# A nanobody against YtxJ

The target was the bacillithiol system redox-active protein YtxJ from Flavobacteriaceae.

Target sequence: MAFFNSIFGSKDSIPKENFPWVSLNQTEQVNQLTQESKTRYVLIFKHSTRCGISRFSLQNFESDFTPDPSKVSLYFLDILNHRAISNEIASRFDVVHQSPQVLLIKDSNVIYTESHGHISTQEIQNLIQEH

Starting nanobody, numbered sequentially along the chain: QVQLQESGGGLVQPGGSLRLSCAASGSTGRFYRMGWYRQDPGKGRELVALIFNGDRTLYAGSVKGRFTISRDNAKNTVYLEMSSLKPEDTAVYYCNARQRASSGGSEQFWGQGTQVTVSS

Backbone model:
């Protein structure tokens, strides 16, 4: 069960108010999201469910980011349960494994990456807007 | 220690053209993103153009179609070709580069800026 479903499950109307995360929980999804990045932005949010800093960072991102499904796909990775996928992403995109960490990908390339308190939701939104 | 040095600014009449250059030195790795920002007095820096790995580019709406960003990886240099210049393009233009940090995340570098003035 995804961590976010559990949190929003304790609140009313959770399915309609769920942030549009796609759970990144199978290795073949890394090839799929890489291909997807050729036609739209792909964001990967690496999260540790046991870390308060990671939880705070995720909550800030969710509060400040306005998702547009026509422009960006949002992938959520629970690194405690999916270490192998996290390692594949680090190898594929040449980004040192960290958590919390964001990768923004377009045309199979990283266009933004930051970790911990340096993650800037505003910078990410600016890059996606192309204006 | 990475240093970015801009050149090519100056005074030009409306409708004119300029080419800005930014040479990077002291880098031990490749930047995943380079670009240009500009700043009027009393305002924040605004994005002008970015170039990424794979030579993907991104432009601010106000310059799209008039400005072209490019780079020469062998010289570690990024260029901004500016055409059809308008008085509102008057600003200090800053080079910016980002590279991956060995500890995760990114390192960001700025040049000292070059003045572009568009005036009759």
């Amino acid at each position: 069960m995804a961590f976010f479903n559990s949190i929003f499950g304790s609140k009313d109307s959770i399915p309609k108010e769920n942030f549009p995360w796609v759970s990144l929980n199978q290795t073949e999804q890394v090839n799929q999201l890489t291909q997807e990045s050729k036609t739209r932005y792909v964001l990967i949010f690496k999260h540790s469910t046991r870390c308060g800093i990671s939880r705070f960072s995720l909550q800030n991102f969710e509060s400040d980011f306005t998702p547009d499904p026509s422009k960006v796909s949002l992938y959520f990775l629970d690194i405690l349960n999916h270490r192998a996928i996290s390692n594949e992403i680090a190898s594929r995109f040449d980004v040192v494994h960290q958590s919390p960490q964001v990768l923004l990908i377009k045309d199979s390339n990283v266009i933004y990456t930051e970790s911990h308190g340096h993650i800037s939701t505003q910078e990410i939104q600016n890059l996606i807007q192309e204006h | 220690q990475v240093q970015l040095q801009e050149s090519g600014g100056g005074l030009v009449q409306p409708g004119g053209s300029l080419r800005l250059s930014c040479a990077a030195s002291g880098s031990t790795g490749r930047f995943y993103r380079m670009g240009w920002y500009r700043q009027d007095p009393g305002k924040g820096r605004e994005l002008v153009a970015l170039i990424f790995n794979g030579d993907r580019t991104l432009y601010a709406g106000s310059v799209k179609g008039r400005f072209t960003i490019s780079r020469d990886n062998a010289k570690n240099t990024v260029y901004l070709e500016m055409s059809s210049l308008k008085p509102e393009d008057t600003a200090v233009y800053y080079c910016n580069a980002r590279q991956r940090a060995s500890s995760g995340g990114s390192e960001q570098f700025w040049g000292q800026g070059t003045q572009v003035t568009v005036s009759s």

All structures and changes in binding described here came from computation, not experiment.

## CDR2 and the target's Asn109

The first candidate carried Gly54→Leu, Asp55→Gly and Arg56→Phe in CDR2. Gly54 had only brushed the target's Asn109, and Asp55 had no lasting contact. Arg56 had bonded to the target's Tyr41 and Asp107 but lay against Lys106, another positive charge. The candidate was predicted to bind more tightly and became the running best. Leu54 rested on the target's Asn109 and hydrogen-bonded to it through its backbone, while Phe56 covered Lys106, Asn109 and Ile111. Burying surface and relieving repulsion may both have helped, though no mutation was tested alone.

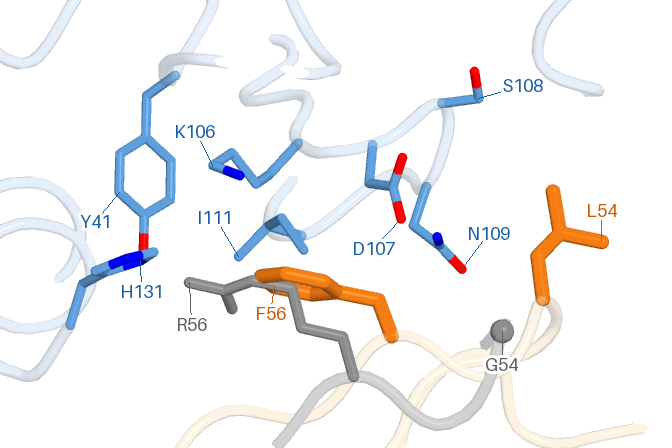
Arg56→Phe and Gly54→Leu near the target's Lys106, Asn109 and Ile111, with old side chains in gray, new ones in orange and target residues in blue. In every panel, a dashed line is a polar contact in that particular model; a bond that most other predictions lack is treated as absent in the text.

Phe52→Gly removed a CDR2 ring that lay against the target's Asn109 and Ile111. Predicted affinity was higher, and the mutation was carried forward. Gly52 hardly reached Asn109, and CDR3 lost hydrogen bonds to the target's Glu114 and Ser115, so the contacts did not explain the gain.

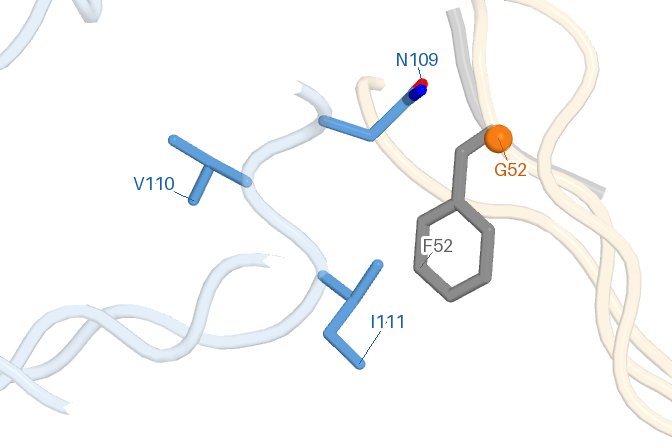
Phe52→Gly beside the target's Asn109, Val110 and Ile111.

## CDR1 and CDR3 around the target's Thr113

Ser106→Leu replaced a CDR3 serine that hydrogen-bonded to the backbone of the target's Thr113 and, through its own backbone, to Glu114. The mutation was predicted to be strongly deleterious. The nanobody could no longer be placed reliably, perhaps because this polar spot had little room for a larger side chain.

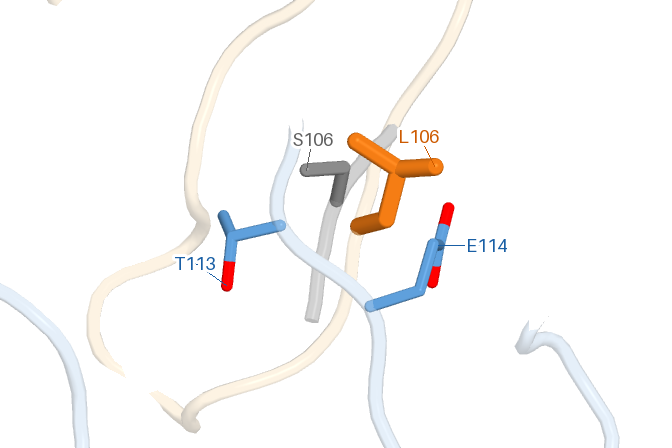
Ser106→Leu, overlaid on the earlier design's pose, with the target's Thr113 and Glu114.

The next candidate combined Tyr32→Pro in CDR1 with Ser103→Thr in CDR3. Tyr32 had lain across the target's Val110, Ile111 and Thr113, hydrogen-bonding to the Thr113 backbone, and the backbone of Ser103 had bonded to the target's Gln98. This was a much poorer predicted binder, with no dependable binding geometry. Proline lacks tyrosine's reach and constrains a loop, but the threonine may also have contributed.

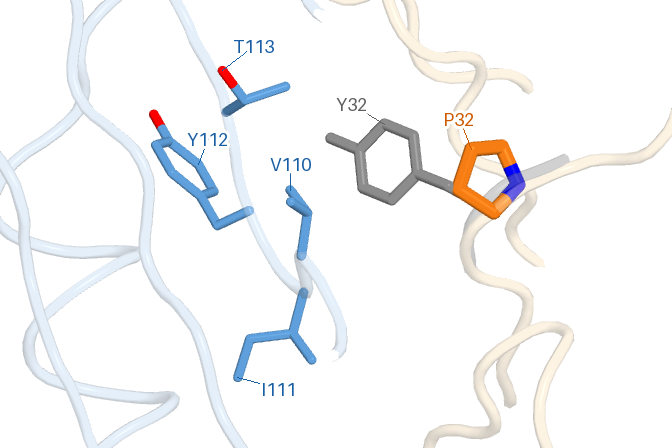
Tyr32→Pro, superimposed on the earlier design's pose, near the target's Val110, Ile111 and Thr113.

Leu54→Val, Gly105→Leu and Ser106→Asn came together. Leu54 had rested on the target's Asn109, Gly105 had skimmed Gln98 and Thr113 through Ser115, and Ser106 had bonded to Thr113 and Glu114. The candidate was predicted to bind far more weakly. Val54 kept the backbone bond to Asn109 but lost the packing, and Leu105 only grazed the target's His118. Asn106 still held Thr113, but CDR3's bonds to Glu114 and Gln98 disappeared. The added bulk may have displaced the loop.

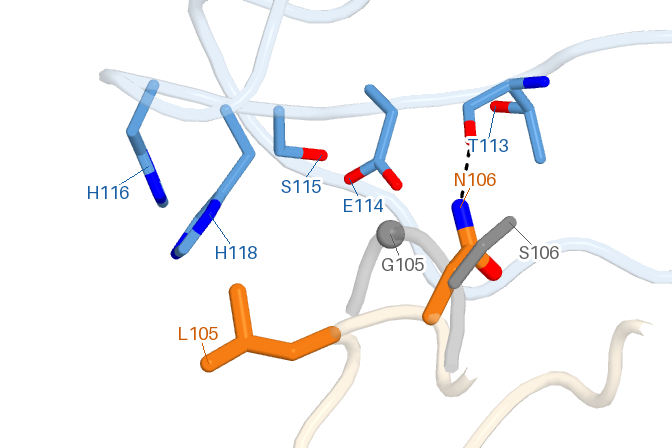
Ser106→Asn and Gly105→Leu near the target's Thr113, Glu114, Ser115 and His118.

Another candidate carried Tyr32→Phe, Arg33→Gly and Arg100→Leu. Tyr32 had bonded to the target's Thr113 backbone. Arg33, also in CDR1, had held the target's Ile111 and formed a salt bridge with Glu123, while Arg100 in CDR3 had hydrogen-bonded to the backbone of Phe93 and Asp94. Predicted affinity was much lower, and the pose became uncertain. Each mutation removed a side-chain hydrogen-bond donor, so the loss could not be assigned to any one of them.

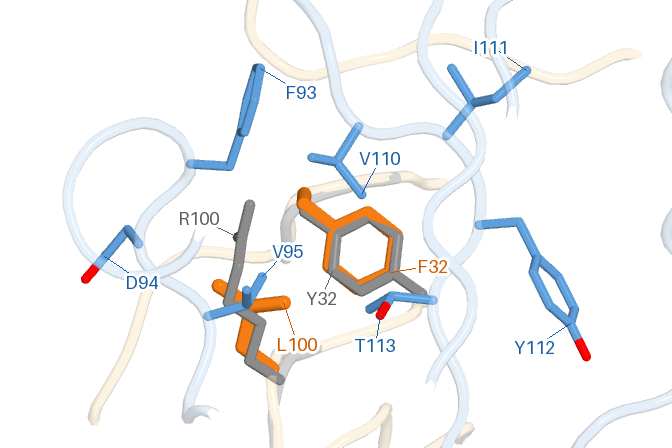
Tyr32→Phe and Arg100→Leu with the target's Phe93, Asp94, Ile111 and Thr113.

## The patches at the target's Ile111 and Asp94

Phe56→Ile exchanged the CDR2 ring covering the target's Lys106, Asn109 and Ile111 for a branched side chain. This mutation alone was predicted to be severely deleterious, leaving no trustworthy model of the complex. Hydrophobicity was apparently not enough: isoleucine probably lacked the reach and flat face to span this patch.

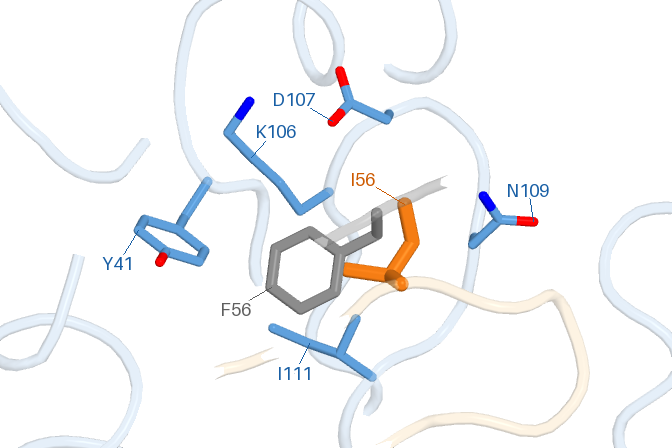
Phe56→Ile beside the target's Lys106, Asn109 and Ile111.

Arg33→Tyr, Arg100→Lys and Ser102→Arg were tried next. Arg33 had paired with the target's Glu123, Arg100 had bonded to the Phe93 and Asp94 backbone, and Ser102 in CDR3 had made only glancing contact with the target's Val96. The result was a far poorer predicted binder whose position on the target was unresolved. Lysine preserved the charge at position 100, so a bulky ring in place of the salt bridge at position 33 was a plausible cause, though not an isolated one.

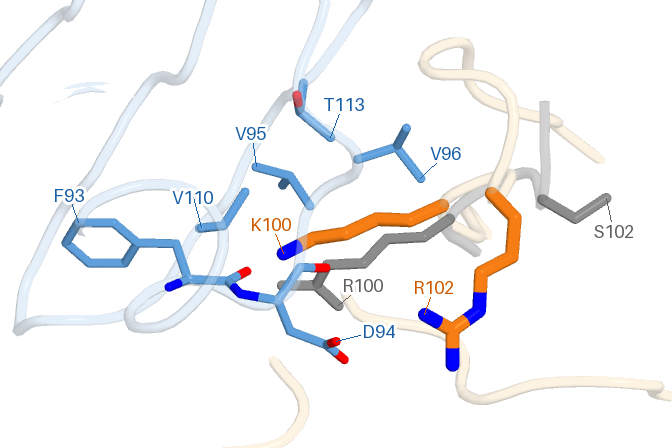
Arg100→Lys and Ser102→Arg, laid onto the earlier design's pose, near the target's Phe93, Asp94 and Val96.

Phe56→Asn was paired with Gly104→Asn. Phe56 had covered the target's Lys106, Asn109 and Ile111, and Gly104 in CDR3 had passed lightly by Val96, Gln98 and Ser115. The candidate was predicted to bind much more weakly and had no well-defined pose. A short amide would cover less than the ring did, and a side chain at position 104 might have restricted the loop.

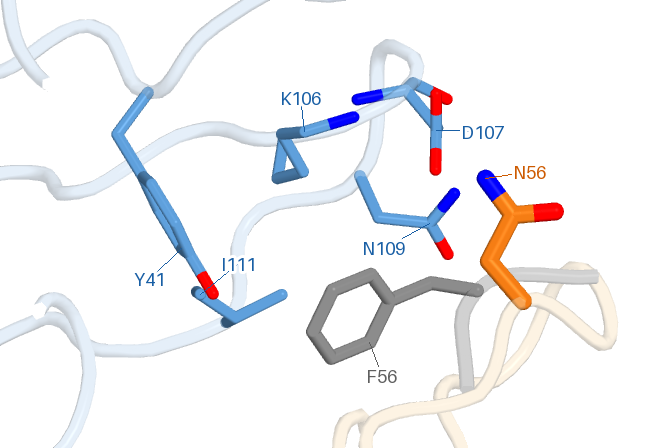
Phe56→Asn, overlaid on the earlier design's pose, with the target's Tyr41, Lys106, Asn109 and Ile111.

Tyr32→Ile, Leu54→Thr and Arg100→His touched all three loops. Tyr32 had lain on the target's Val110, Ile111 and Thr113, Leu54 on Asn109, and Arg100 on Asp94. Predicted affinity was far lower, with no reliable placement of the nanobody. The new side chains may have been too short or wrongly shaped for those contacts, but their effects could not be separated.

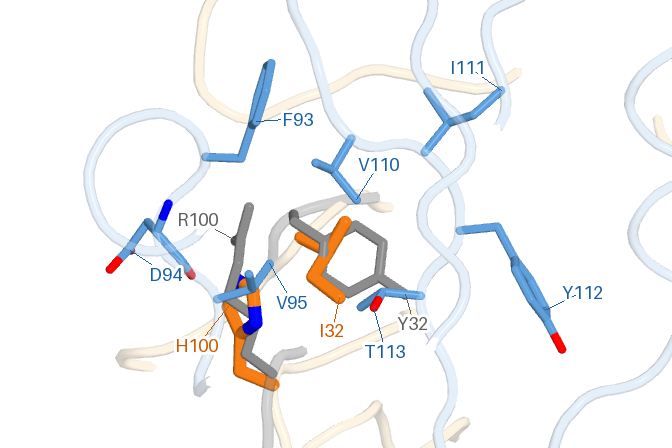
Tyr32→Ile and Arg100→His near the target's Phe93, Asp94, Val110 and Thr113.

Phe31→Ile was combined with Arg100→Lys. Phe31 in CDR1 had made no persistent contact, whereas Arg100 had bonded to the backbone of the target's Phe93 and Asp94. The pair was predicted to be beneficial and joined the running best. Lys100 kept those bonds and also leaned on the target's Val95. Ile31 stayed off the target, but the binder's neighboring Arg30 gained a salt bridge to Asp94. A small rearrangement of CDR1 may have allowed this, and either mutation could have been responsible.

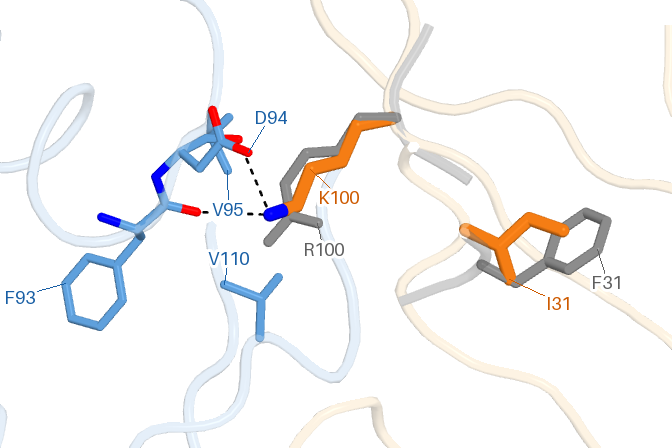
Arg100→Lys and Phe31→Ile with the target's Phe93, Asp94, Val95 and Val110.

## CDR1 and CDR2 along the target's Asn109–Thr113 stretch

The next candidate carried Arg33→Leu, Leu54→Met and Gly104→Lys. Arg33 had held the target's Ile111 and Glu123, Leu54 had rested on Ser108 and Asn109, and Gly104 had lightly touched Val96, Gln98 and Ser115. It was predicted to bind far more weakly, and its pose was doubtful. Leucine would bring bulk without a complementary charge near Glu123, and lysine might have crowded CDR3, but neither was tested alone.

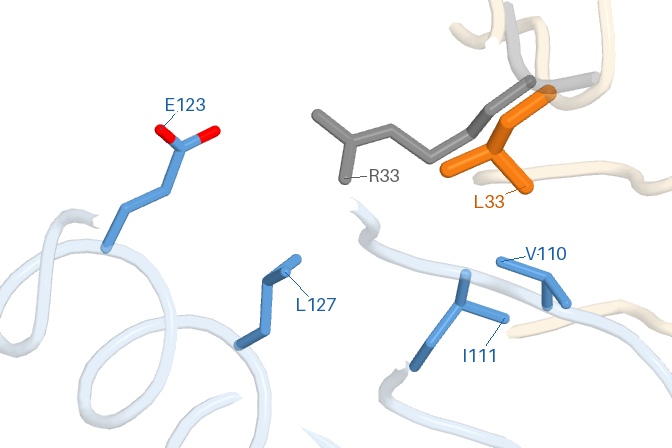
Arg33→Leu near the target's Ile111, Glu123 and Leu127.

Tyr32→His was tried with Gly52→Phe, which restored the original CDR2 ring. Tyr32 had stretched along the target's Val110 through Thr113, bonding to the Thr113 backbone, while Gly52 had scarcely met Asn109. This was a much poorer predicted binder, with no convincing arrangement of the complex. It both shortened a well-connected side chain and undid an earlier gain, and either could have mattered.

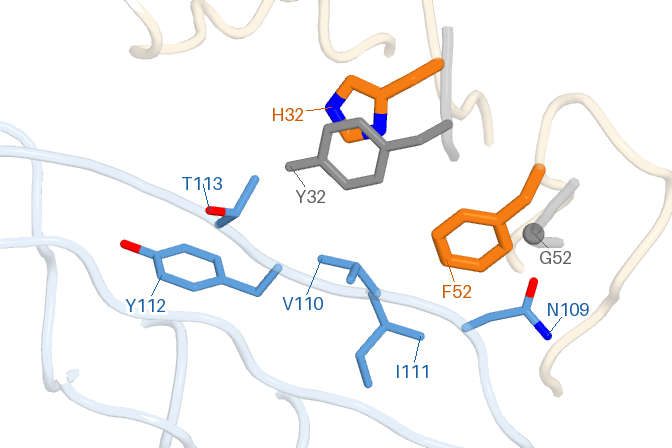
Tyr32→His and Gly52→Phe along the target's Asn109 through Thr113.

Tyr32→His was then made alone, replacing the same contacts with the target's Val110 through Thr113. It was predicted to be strongly deleterious, and again no pose could be trusted. Histidine was therefore enough to cause a large loss in this background, possibly because it could not reach the target's Thr113 backbone as tyrosine had.

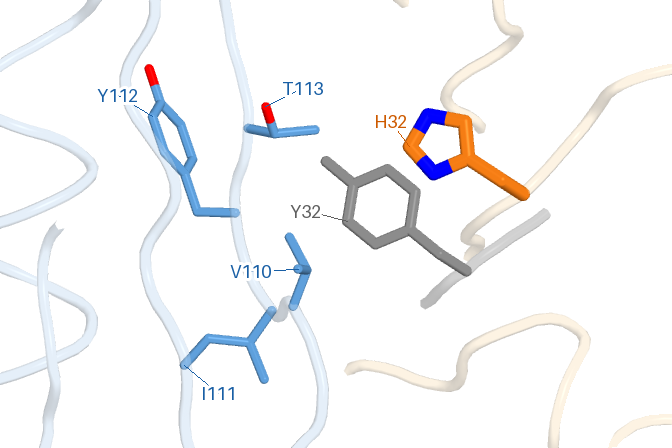
Tyr32→His beside the target's Val110, Ile111, Tyr112 and Thr113.

Phe56→Tyr came with Ser102→Arg and Ser103→Gly. Phe56 had covered the target's Lys106, Asn109 and Ile111, Ser102 had brushed Val96, and the Ser103 backbone had bonded to Gln98. Predicted affinity was lower, though the drop was smaller than in the preceding candidates. Tyr56 kept the ring's contacts and added a hydrogen bond to the target's Tyr41, while Arg102 and Gly103 behaved like their predecessors. The binder's Ser106, however, lost its bond to the target's Thr113 backbone, so a shift in CDR3 may have outweighed any gain.

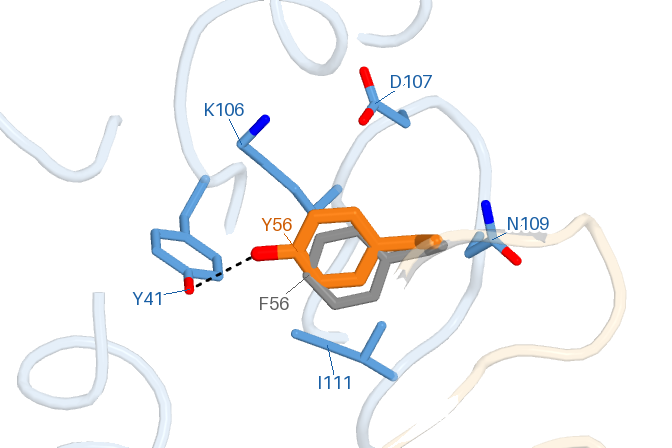
Phe56→Tyr with the target's Tyr41, Lys106, Asp107, Asn109 and Ile111.

Tyr32→His, Arg33→Gly and Gly52→Phe were then combined. Tyr32 had lain along the target's Val110 through Thr113, Arg33 had held Ile111 and Glu123, and Gly52 had hardly reached Asn109. The candidate was predicted to bind more tightly and became the running best. His32 rested on the target's Val110 and bonded to its backbone, Phe52 covered Asn109 and Ile111, and Gly33 made no lasting contact. In CDR3, Ser103 and Gly104 gained backbone bonds to the target's Ser115 and Gln101, and Arg98 paired with the target's Glu123 instead of Glu114.

Only Arg33→Gly distinguished this candidate from the much poorer one with His32 and Phe52, so it was decisive in that setting. Removing the arginine probably made room for the loops to settle differently, which might also explain why Phe52 had been better removed while Arg33 was present.

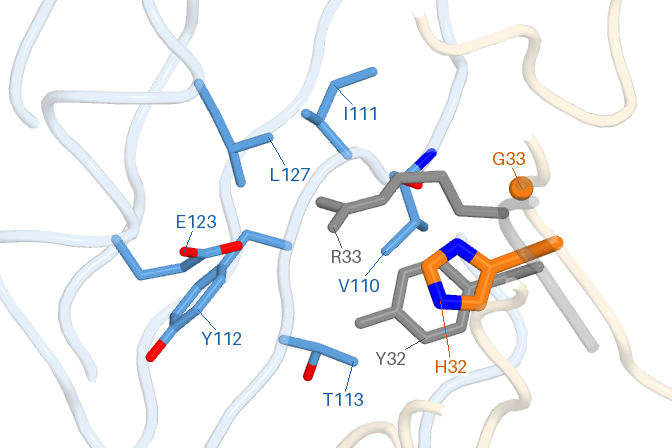
Tyr32→His and Arg33→Gly near the target's Val110, Ile111, Thr113 and Glu123.

## The whole interface

That last candidate was the best overall. It had a confidently modelled interface and was predicted to bind far more tightly than the starting nanobody, from which it differed by Phe31→Ile, Tyr32→His, Arg33→Gly, Gly54→Leu, Asp55→Gly, Arg56→Phe and Arg100→Lys.

Final sequence: QVQLQESGGGLVQPGGSLRLSCAASGSTGRIHGMGWYRQDPGKGRELVALIFNLGFTLYAGSVKGRFTISRDNAKNTVYLEMSSLKPEDTAVYYCNARQKASSGGSEQFWGQGTQVTVSS

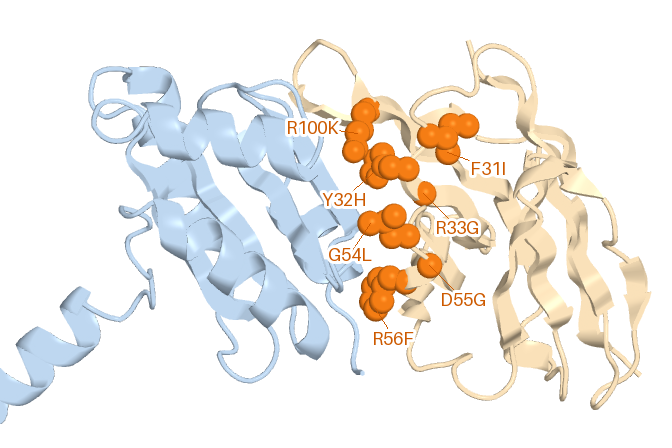
The final complex, with the target in pale blue, the binder in pale orange and side chains that differ from the start as orange spheres.

The predictions favored nonpolar cover for the target's Lys106–Ile111 stretch, supplied by the binder's Leu54, Phe56 and, in the final arrangement, Phe52. Position 56 did best with an aromatic ring and poorly with isoleucine. They also favored positive side chains near the target's acidic residues: Arg30 and Lys100 at Asp94 and the adjoining backbone, and Arg98 at Glu123.

Small residues at binder positions 103 to 106 let the CDR3 backbone hydrogen-bond to the target's Gln98, Gln101, Thr113 and Ser115. Every candidate that enlarged one of them was a poorer predicted binder, although only Ser106→Leu was tested alone. Finally, the predictions favored choosing binder positions 32, 33 and 52 as a set, either Tyr32, Arg33 and Gly52 or, better, His32, Gly33 and Phe52. They argued against placing His32 beside Arg33.